# Side-chain replacements in a nanobody against a bacterial DUF433 protein

The surface that this nanobody covers on its target, a bacterial DUF433 domain-containing protein, spans helices and adjoining loops and mixes hydrophobic side chains with charged ones. All structures and binding outcomes here are computer predictions, not measurements.

Target sequence: MQFARITTNPQKMGGVPCIRSLRIPVTTVFGMFADGMRDQEILQALPDLEAEDIQEVLQYVATTLRVNSEAQGLKEVVQQTVKETMNNVLKKEKITFLNL

Starting nanobody: QVQLQESGGGLVQTGGSLRLSCKASGRTFDILAVAWSRQAPGKQREFVASIRWEDSSTYYSGSVKGRFTVSRDNAKETVYLQMNDLKPEDSAVYYCAAYLVASDDSSDGRGKYWGRGTQVTVSS

Modelled complex:
């Protein structure tokens, strides 16, 4: 799957996925969700982001988690932690969208 | 690498005030924003307030707006959360987090650092 707003450059920032040409890691945005922020609070804190960036981060993390789960690797502890965080974020986002 | 330490929690009566501190150390140039969140037993973590590092712009959740103020010290290594008119529903463990830019020096890729939290208990 192609993520037009997610860049990964092995020669920069240790190859971590970042948002567009910004130095903002995907995991920074995902961590904000995990801390209880919603789209609007994230955009206020990081005004260089766009709403579409945030949505693509969620899809990117979901896709990465699915691929890693299918590989059924030796890293299951790490995978389980990511899954738990992702489930909490998706639950909050769905509830928040319905209530807005 | 950035390290965070919360302090200032305690027991206070309804209507009282507390001031929480979040002291940042290490590579604070990498910080984009600092946020306070809280978690009460059996509840999900909830956003409280944030401050943008560049210009000190602030944002508040609806449940605390008008009662809480987030600020940054002249020393710029400490973020405060001034909590006024406290209510029993404000009782929680309060956490600060710093959100960082990516760095070539082997940042962990998460872009966030988390404190251990400080307990706030508001009695009726």
């Amino acid at each position: 799957m192609q993520f037009a707003r997610i860049t990964t450059n092995p020669q920069k920032m240790g190859g971590v996925p970042c948002i567009r040409s910004l130095r903002i890691p995907v995991t920074t945005v995902f961590g904000m969700f995990a801390d209880g922020m919603r789209d609007q609070e994230i955009l206020q804190a990081l005004p260089d982001l766009e709403a579409e960036d945030i949505q693509e981060v969620l899809q990117y993390v979901a896709t990465t988690l699915r691929v890693n789960s299918e590989a059924q690797g030796l890293k299951e502890v790490v995978q389980q932690t990511v899954k738990e965080t992702m489930n909490n974020v998706l639950k909050k986002e769905k509830i928040t969208f319905l209530n807005l | 690498q950035v390290q965070l330490q919360e302090s200032g929690g305690g027991l206070v009566q309804t209507g009282g005030s507390l001031r929480l501190s979040c002291k940042a150390s290490g590579r604070t140039f990498d910080i984009l924003a600092v946020a306070w969140s809280r978690q009460a037993p059996g509840k999900q973590r909830e956003f409280v307030a944030s401050i943008r590092w560049e210009d000190s712009s602030t944002y508040y959740s609806g449940s605390v707006k008008g009662r809480f103020t987030v600020s940054r010290d002249n020393a710029k290594e400490t973020v405060y959360l001034q909590m006024n008119d406290l209510k029993p529903e404000d009782s929680a463990v309060y956490y600060c987090a710093a959100y960082l830019v990516a760095s070539d020096d082997s940042s962990d890729g998460r872009g966030k650092y988390w404190g251990r939290g400080t307990q706030v208990t508001v009695s009726s």

Numbering is sequential along each chain and follows no antibody scheme. Replacements are always in the binder. Each mutant is made from and compared with the working design, the best so far, which is initially the starting nanobody.

## A102W and G111V

Making A102W and G111V together in CDR3 is predicted to weaken binding. W102 keeps alanine's contacts with target M13 and P25 and adds V16, but retains only part of its hydrogen bonding to target R23. V111 meets target P25 and gives up glycine's backbone hydrogen bond to T28. Binder Y99, G109 and K112 also lose contacts, suggesting that the added bulk shifts the loop.

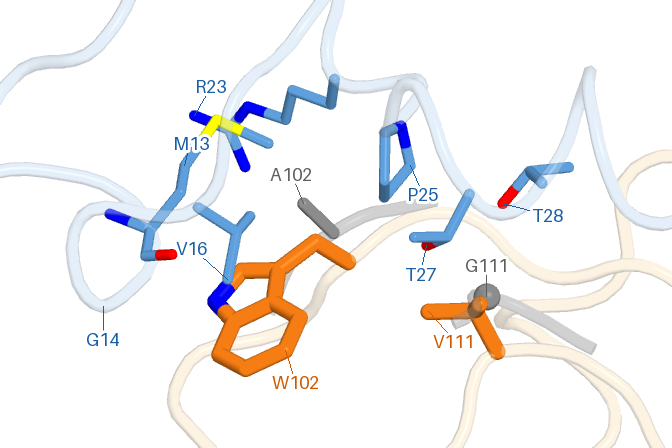
A102W and G111V near target M13, R23, P25 and T28, with old side chains gray, new ones orange and target residues blue. These views use one predicted model apiece and draw its polar contacts as dashes; the text counts only contacts that most of the models share.

## R52Q and R110P

The mutant combining R52Q in CDR2 with R110P in CDR3 is predicted to bind worse. R52 lies against target P47, while R110 only grazes target T27. The mutant cannot be placed reliably, so its contacts are unknown. Either a shorter side chain at 52 or a stiffer backbone at 110 could be responsible.

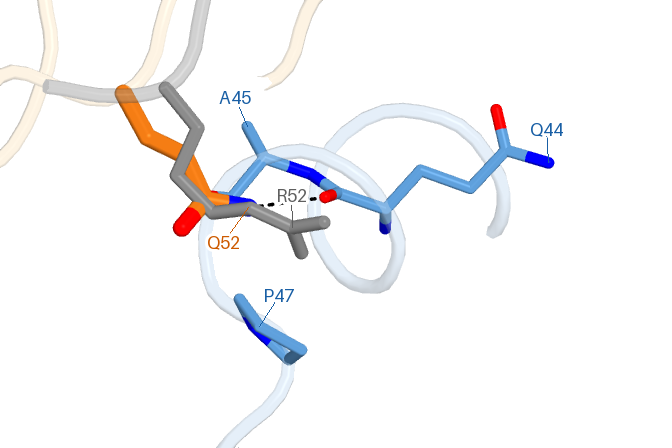
R52Q with target Q44, A45 and P47.

## R110N

R110N alone leaves predicted binding about the same, and is not kept. Like arginine, asparagine only skims the target, here at V16, T27 and T28. The backbone hydrogen bond from binder G109 to target T27 disappears at no evident cost.

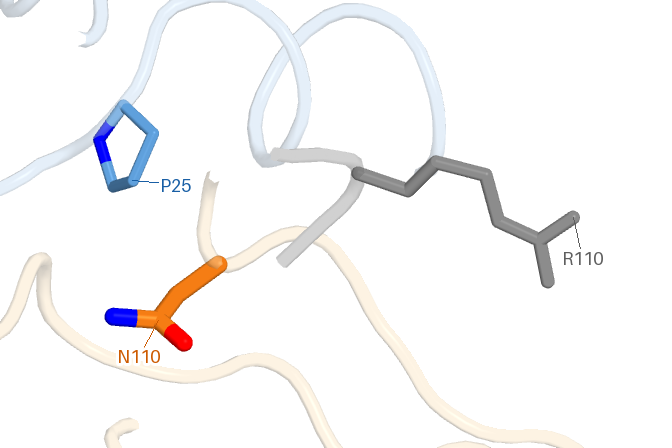
R110N with target P25, the old binder overlaid on the new pose.

## Y59K and Y99K

Pairing Y59K in CDR2 with Y99K in CDR3 is predicted to destabilize the complex greatly. Y59 rests against target E41 and Q44. Y99 nestles among target T28, M32 and M37 and hydrogen-bonds to D35. No trustworthy pose emerges for the mutant. Lysine may suit the nearby acids in charge, but it lacks a ring's broad surface.

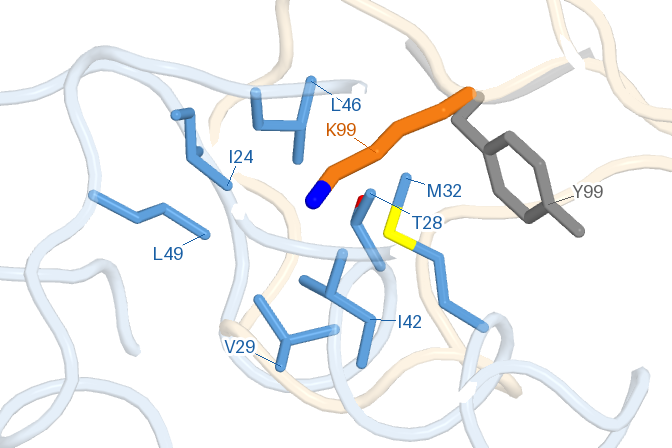
Y99K overlaid on the earlier pose, with target residues including I24, T28, M32 and L46.

## Y99G

With Y99G alone, the nanobody is far less likely to bind, by the model, and its placement is uncertain. Glycine removes both the ring that covers the target methionines and the hydroxyl suited to target D35. This one side chain appears to anchor the interface.

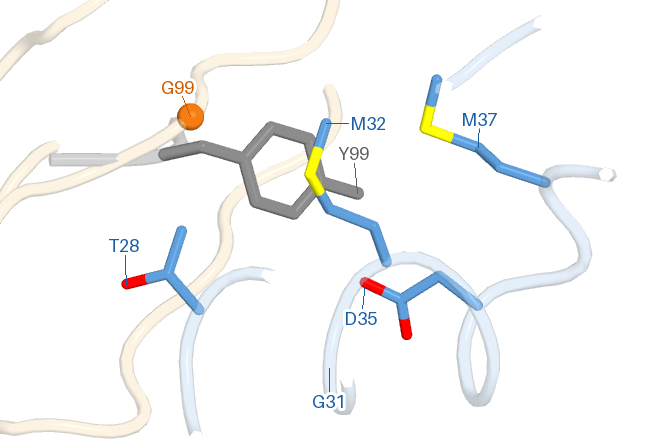
Y99G with target T28, G31, M32, D35 and M37.

## R110E

Reversing a CDR3 charge with R110E has little effect on predicted binding, and the working design stays. Arginine's faint contact with target T27 gives way to no lasting contact, and the G109 hydrogen bond is again lost. Charge at this peripheral position seems unimportant.

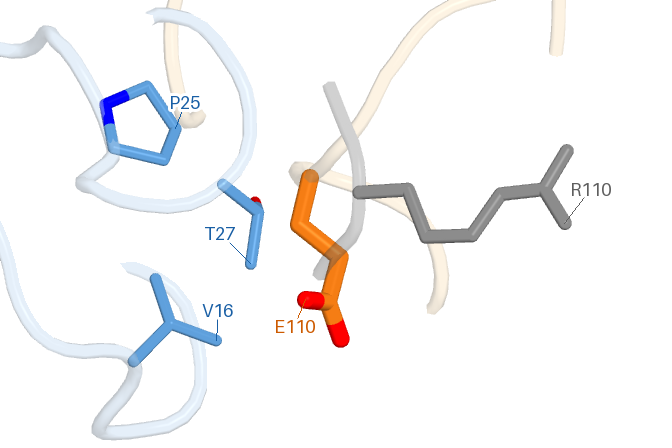
R110E with target V16, P25 and T27, the old binder overlaid on the new pose.

## Y99H

Y99H is predicted to diminish binding sharply. The mutant has no dependable pose to inspect. Histidine is aromatic, but being smaller and more polar than tyrosine, it probably cannot both cover target M32 and M37 and reach D35.

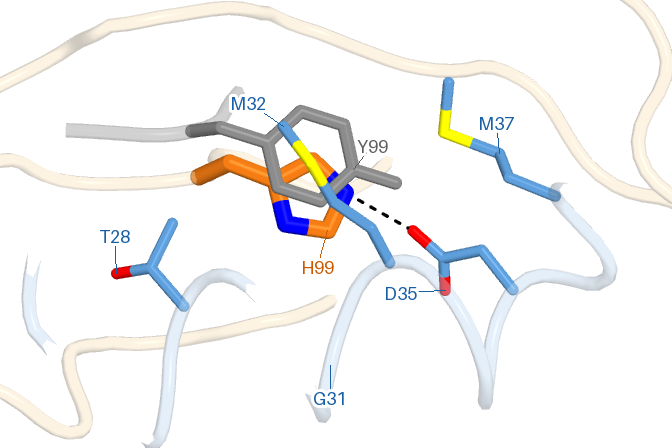
Y99H with target T28, G31, M32, D35 and M37.

## E54R and D104E

Together, E54R in CDR2 and D104E in CDR3 are predicted to strengthen binding greatly, and this mutant becomes the working design. D104 only brushes the target loop at K12, M13 and G14. E104, longer by a methylene, lies along target R23 and forms a salt bridge with it, while its backbone hydrogen-bonds to that of M13. Neither residue at 54 holds a persistent contact in this comparison.

Elsewhere, binder L32 gains target I24, S37 takes over from W114 beside target D35, and the G109 hydrogen bond goes. Glutamate's reach is a plausible explanation for the gain, but neither replacement is tested alone.

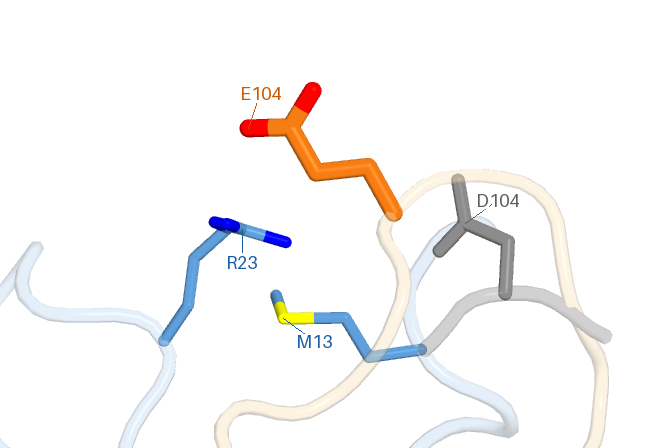
D104E with target M13 and R23, the old binder overlaid on the new pose.

## Y99L and V101E

The CDR3 pair Y99L and V101E is predicted to bind much worse. L99 keeps target M32 but loses T28, M37 and the hydrogen bond to D35. E101 preserves valine's contact with target R23 and adds a salt bridge, while binder E104 stops lying along that arginine. Binder L32 and S106 also lose contacts, with target I24 and G14 respectively. The new charge pair apparently cannot offset these losses.

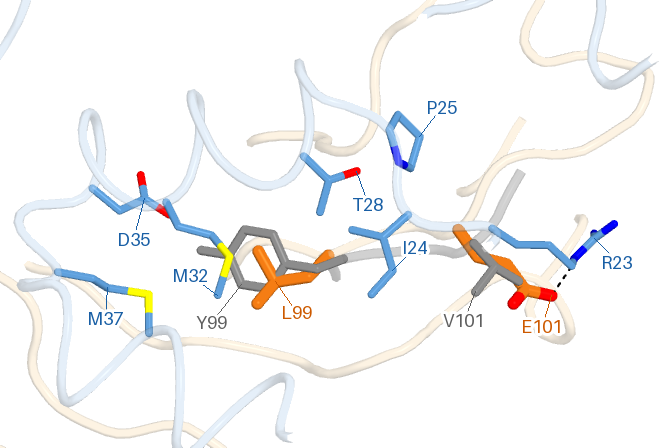
Y99L and V101E with target R23, T28, M32, D35 and M37.

## A35W and Y59W

Introducing A35W in CDR1 along with Y59W is predicted to weaken binding severely. A35 sits just within reach of target M37, and Y59 leans on target Q44. The mutant's position is unresolved. Crowding is plausible, especially where tryptophan replaces a small alanine, but the two effects cannot be separated.

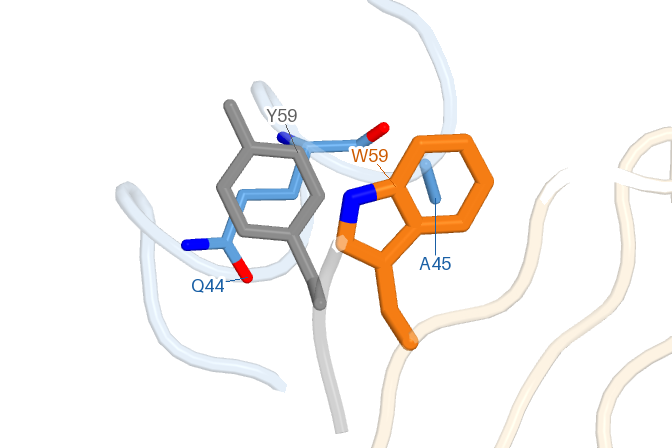
Y59W with target Q44 and A45.

## Y59S

The Y59S mutant is predicted to bind about as well as the working design, and is set aside. Serine trades the ring's contact with target Q44 for glancing approaches to E41 and Q44. A visible contact can evidently contribute little.

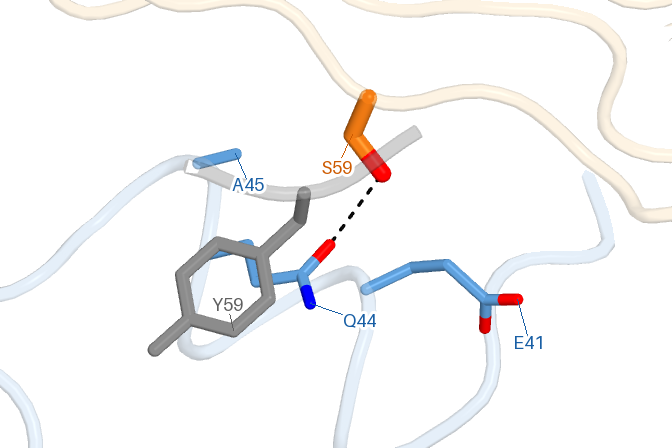
Y59S with target E41, Q44 and A45.

## L32R and S106D

L32R in CDR1 with S106D in CDR3 makes no clear difference to predicted stability, and neither is retained. R32 abandons leucine's hydrophobic contacts with target I24 and L46 and brings a positive charge near target R23. D106 loses serine's backbone hydrogen bond to target G14. Binder Y99 slips off target T28, while G109 regains its bond to T27. These mostly unfavorable changes do not explain the neutral outcome.

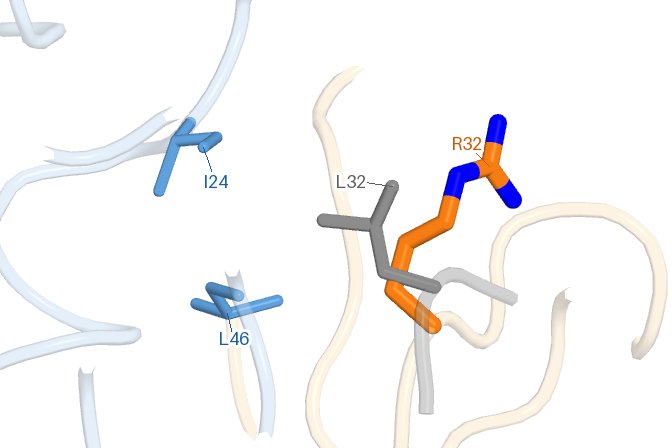
L32R with target I24 and L46.

## Y59G

Predicted binding is essentially unchanged by Y59G, which is not carried forward. Glycine hardly reaches target Q44, although neighboring binder T58 gains a backbone hydrogen bond to it. As with serine, the ring at 59 appears dispensable.

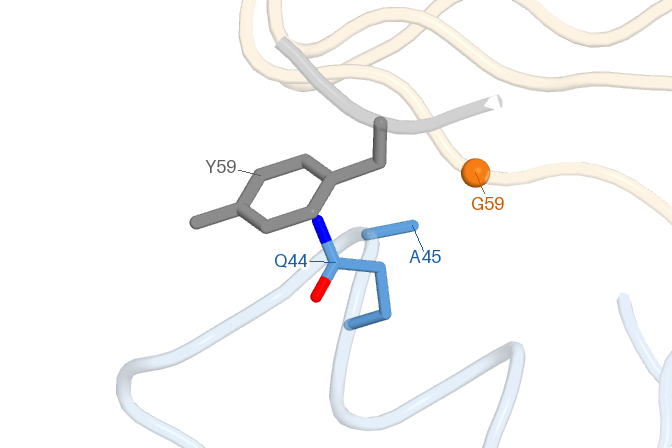
Y59G with target Q44 and A45.

## Y59S and Y99Q

Combining Y59S with Y99Q is predicted to destabilize the complex markedly, and leaves its arrangement uncertain. Because Y59S alone is neutral, Y99Q is the likely cause. Glutamine can donate a hydrogen bond, as tyrosine does to target D35, but offers no ring to M32 and M37.

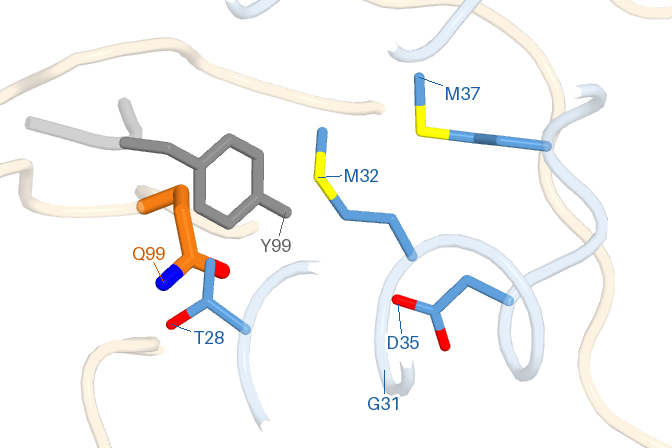
Y99Q with target T28, G31, M32, D35 and M37.

## A33L and Y99R

A mutant carrying A33L in CDR1 and Y99R is much less likely to bind, by the model. A33 lies at the edge of contact with target A45, and no credible pose shows where leucine would go. Arginine could in principle pair with target D35, yet is probably a poor match for the methionines. Losing Y99 may be explanation enough, leaving the effect of A33L unknown.

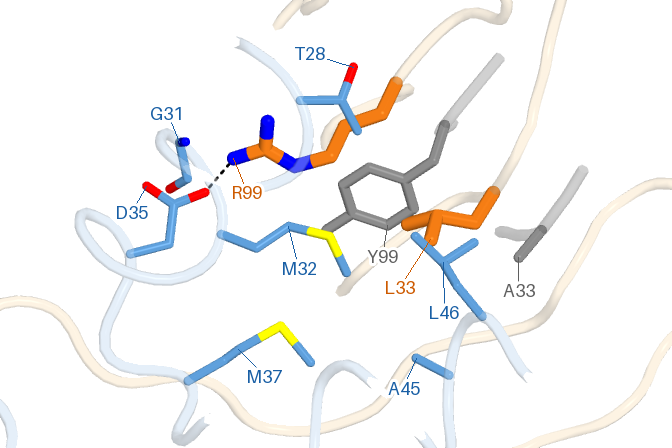
Y99R and A33L with target M32, D35, M37, A45 and L46.

## K112R

K112R in CDR3 is predicted to boost binding and joins the working design. Arginine keeps lysine's contact with target G31 and its salt bridge to D35, adding contact with T28 and a hydrogen bond to the G31 backbone. Its broad guanidinium group probably engages more of this helix at the same charge. Binder A33 also settles against target A45, while S37 leaves target D35 and L100 loses its backbone hydrogen bond to target T28.

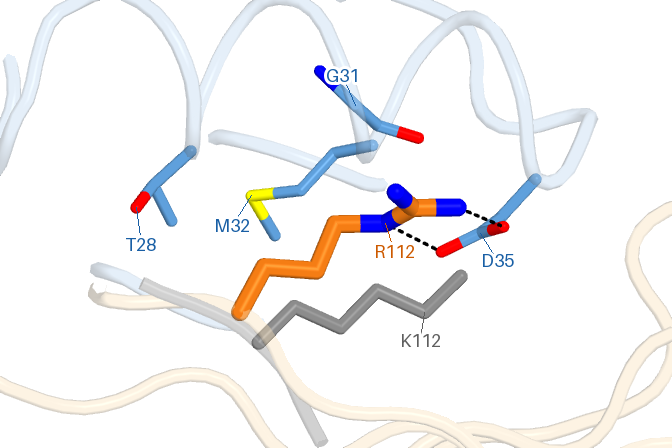
K112R with target T28, G31, M32 and D35.

## A33P and G111P

The double replacement A33P and G111P is predicted to diminish binding substantially. P33 extends alanine's contact with target A45 to M32 and L46. P111 presses against target T27 and T28, but glycine's backbone hydrogen bond to T28 is gone. Although binder E104 regains a salt bridge to target R23, Y99 loses target M37, F47 loses G36, and A102 loses a hydrogen bond to R23. The rigid prolines may distort the loops, though their shares are unknown.

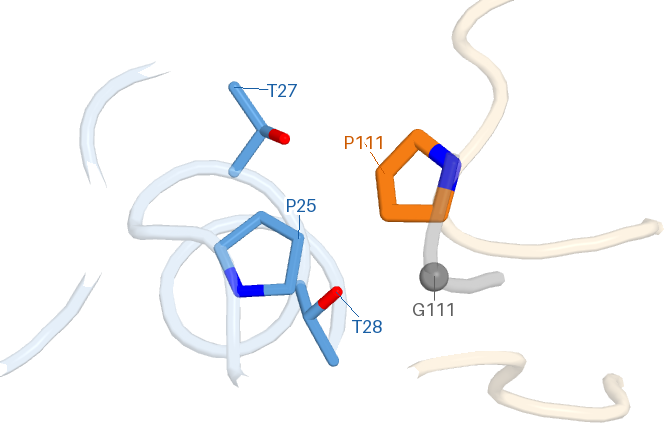
G111P with target P25, T27 and T28.

## The resulting design

The best design carries E54R, D104E and K112R, and is predicted to bind far better than the starting nanobody.

Final nanobody: QVQLQESGGGLVQTGGSLRLSCKASGRTFDILAVAWSRQAPGKQREFVASIRWRDSSTYYSGSVKGRFTVSRDNAKETVYLQMNDLKPEDSAVYYCAAYLVASEDSSDGRGRYWGRGTQVTVSS

In its confidently modelled interface, R54 forms a salt bridge with target D48. E104 forms one with target K12 while still lying along R23. Its charged partner thus varies between models.

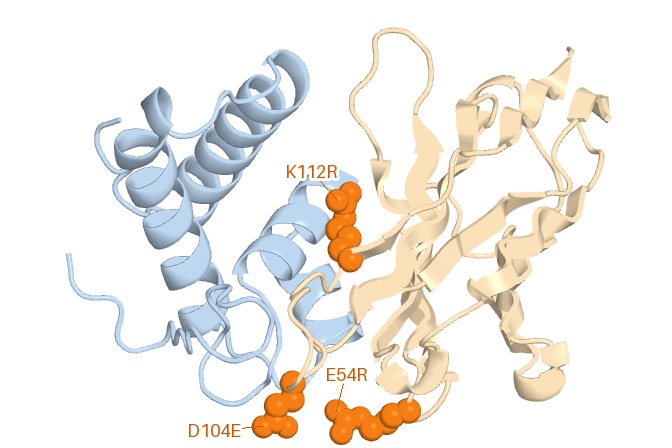
The final complex, with the target pale blue, the binder pale orange and side chains that differ from the start as orange spheres.

## What the target favors

Above all, the predictions favor tyrosine at binder 99, covering target T28, M32 and M37 and hydrogen-bonding to D35. Every mutant lacking it is predicted to bind far worse. Target D35 also pairs with binder R45 and position 112, where arginine is preferred to lysine, and framework F47 adds hydrophobic cover over target M37.

Glutamate at 104, facing basic K12 and R23 on the target, and arginine at 54, facing acidic D48, are favored as a pair. Small A102 and G111 appear to suit CDR3's backbone hydrogen bonds to target R23 and T28. Position 59 tolerates serine or glycine, and 110 tolerates asparagine or glutamate, without predicted gain.

The predictions argue against replacing Y99 and, on evidence from double mutants only, against bulky residues at 35, 102 and 111, prolines at 33, 110 and 111, and shortening R52. Added contacts are not favored when they come at the expense of the Y99 patch or the backbone hydrogen bonds that seat CDR3.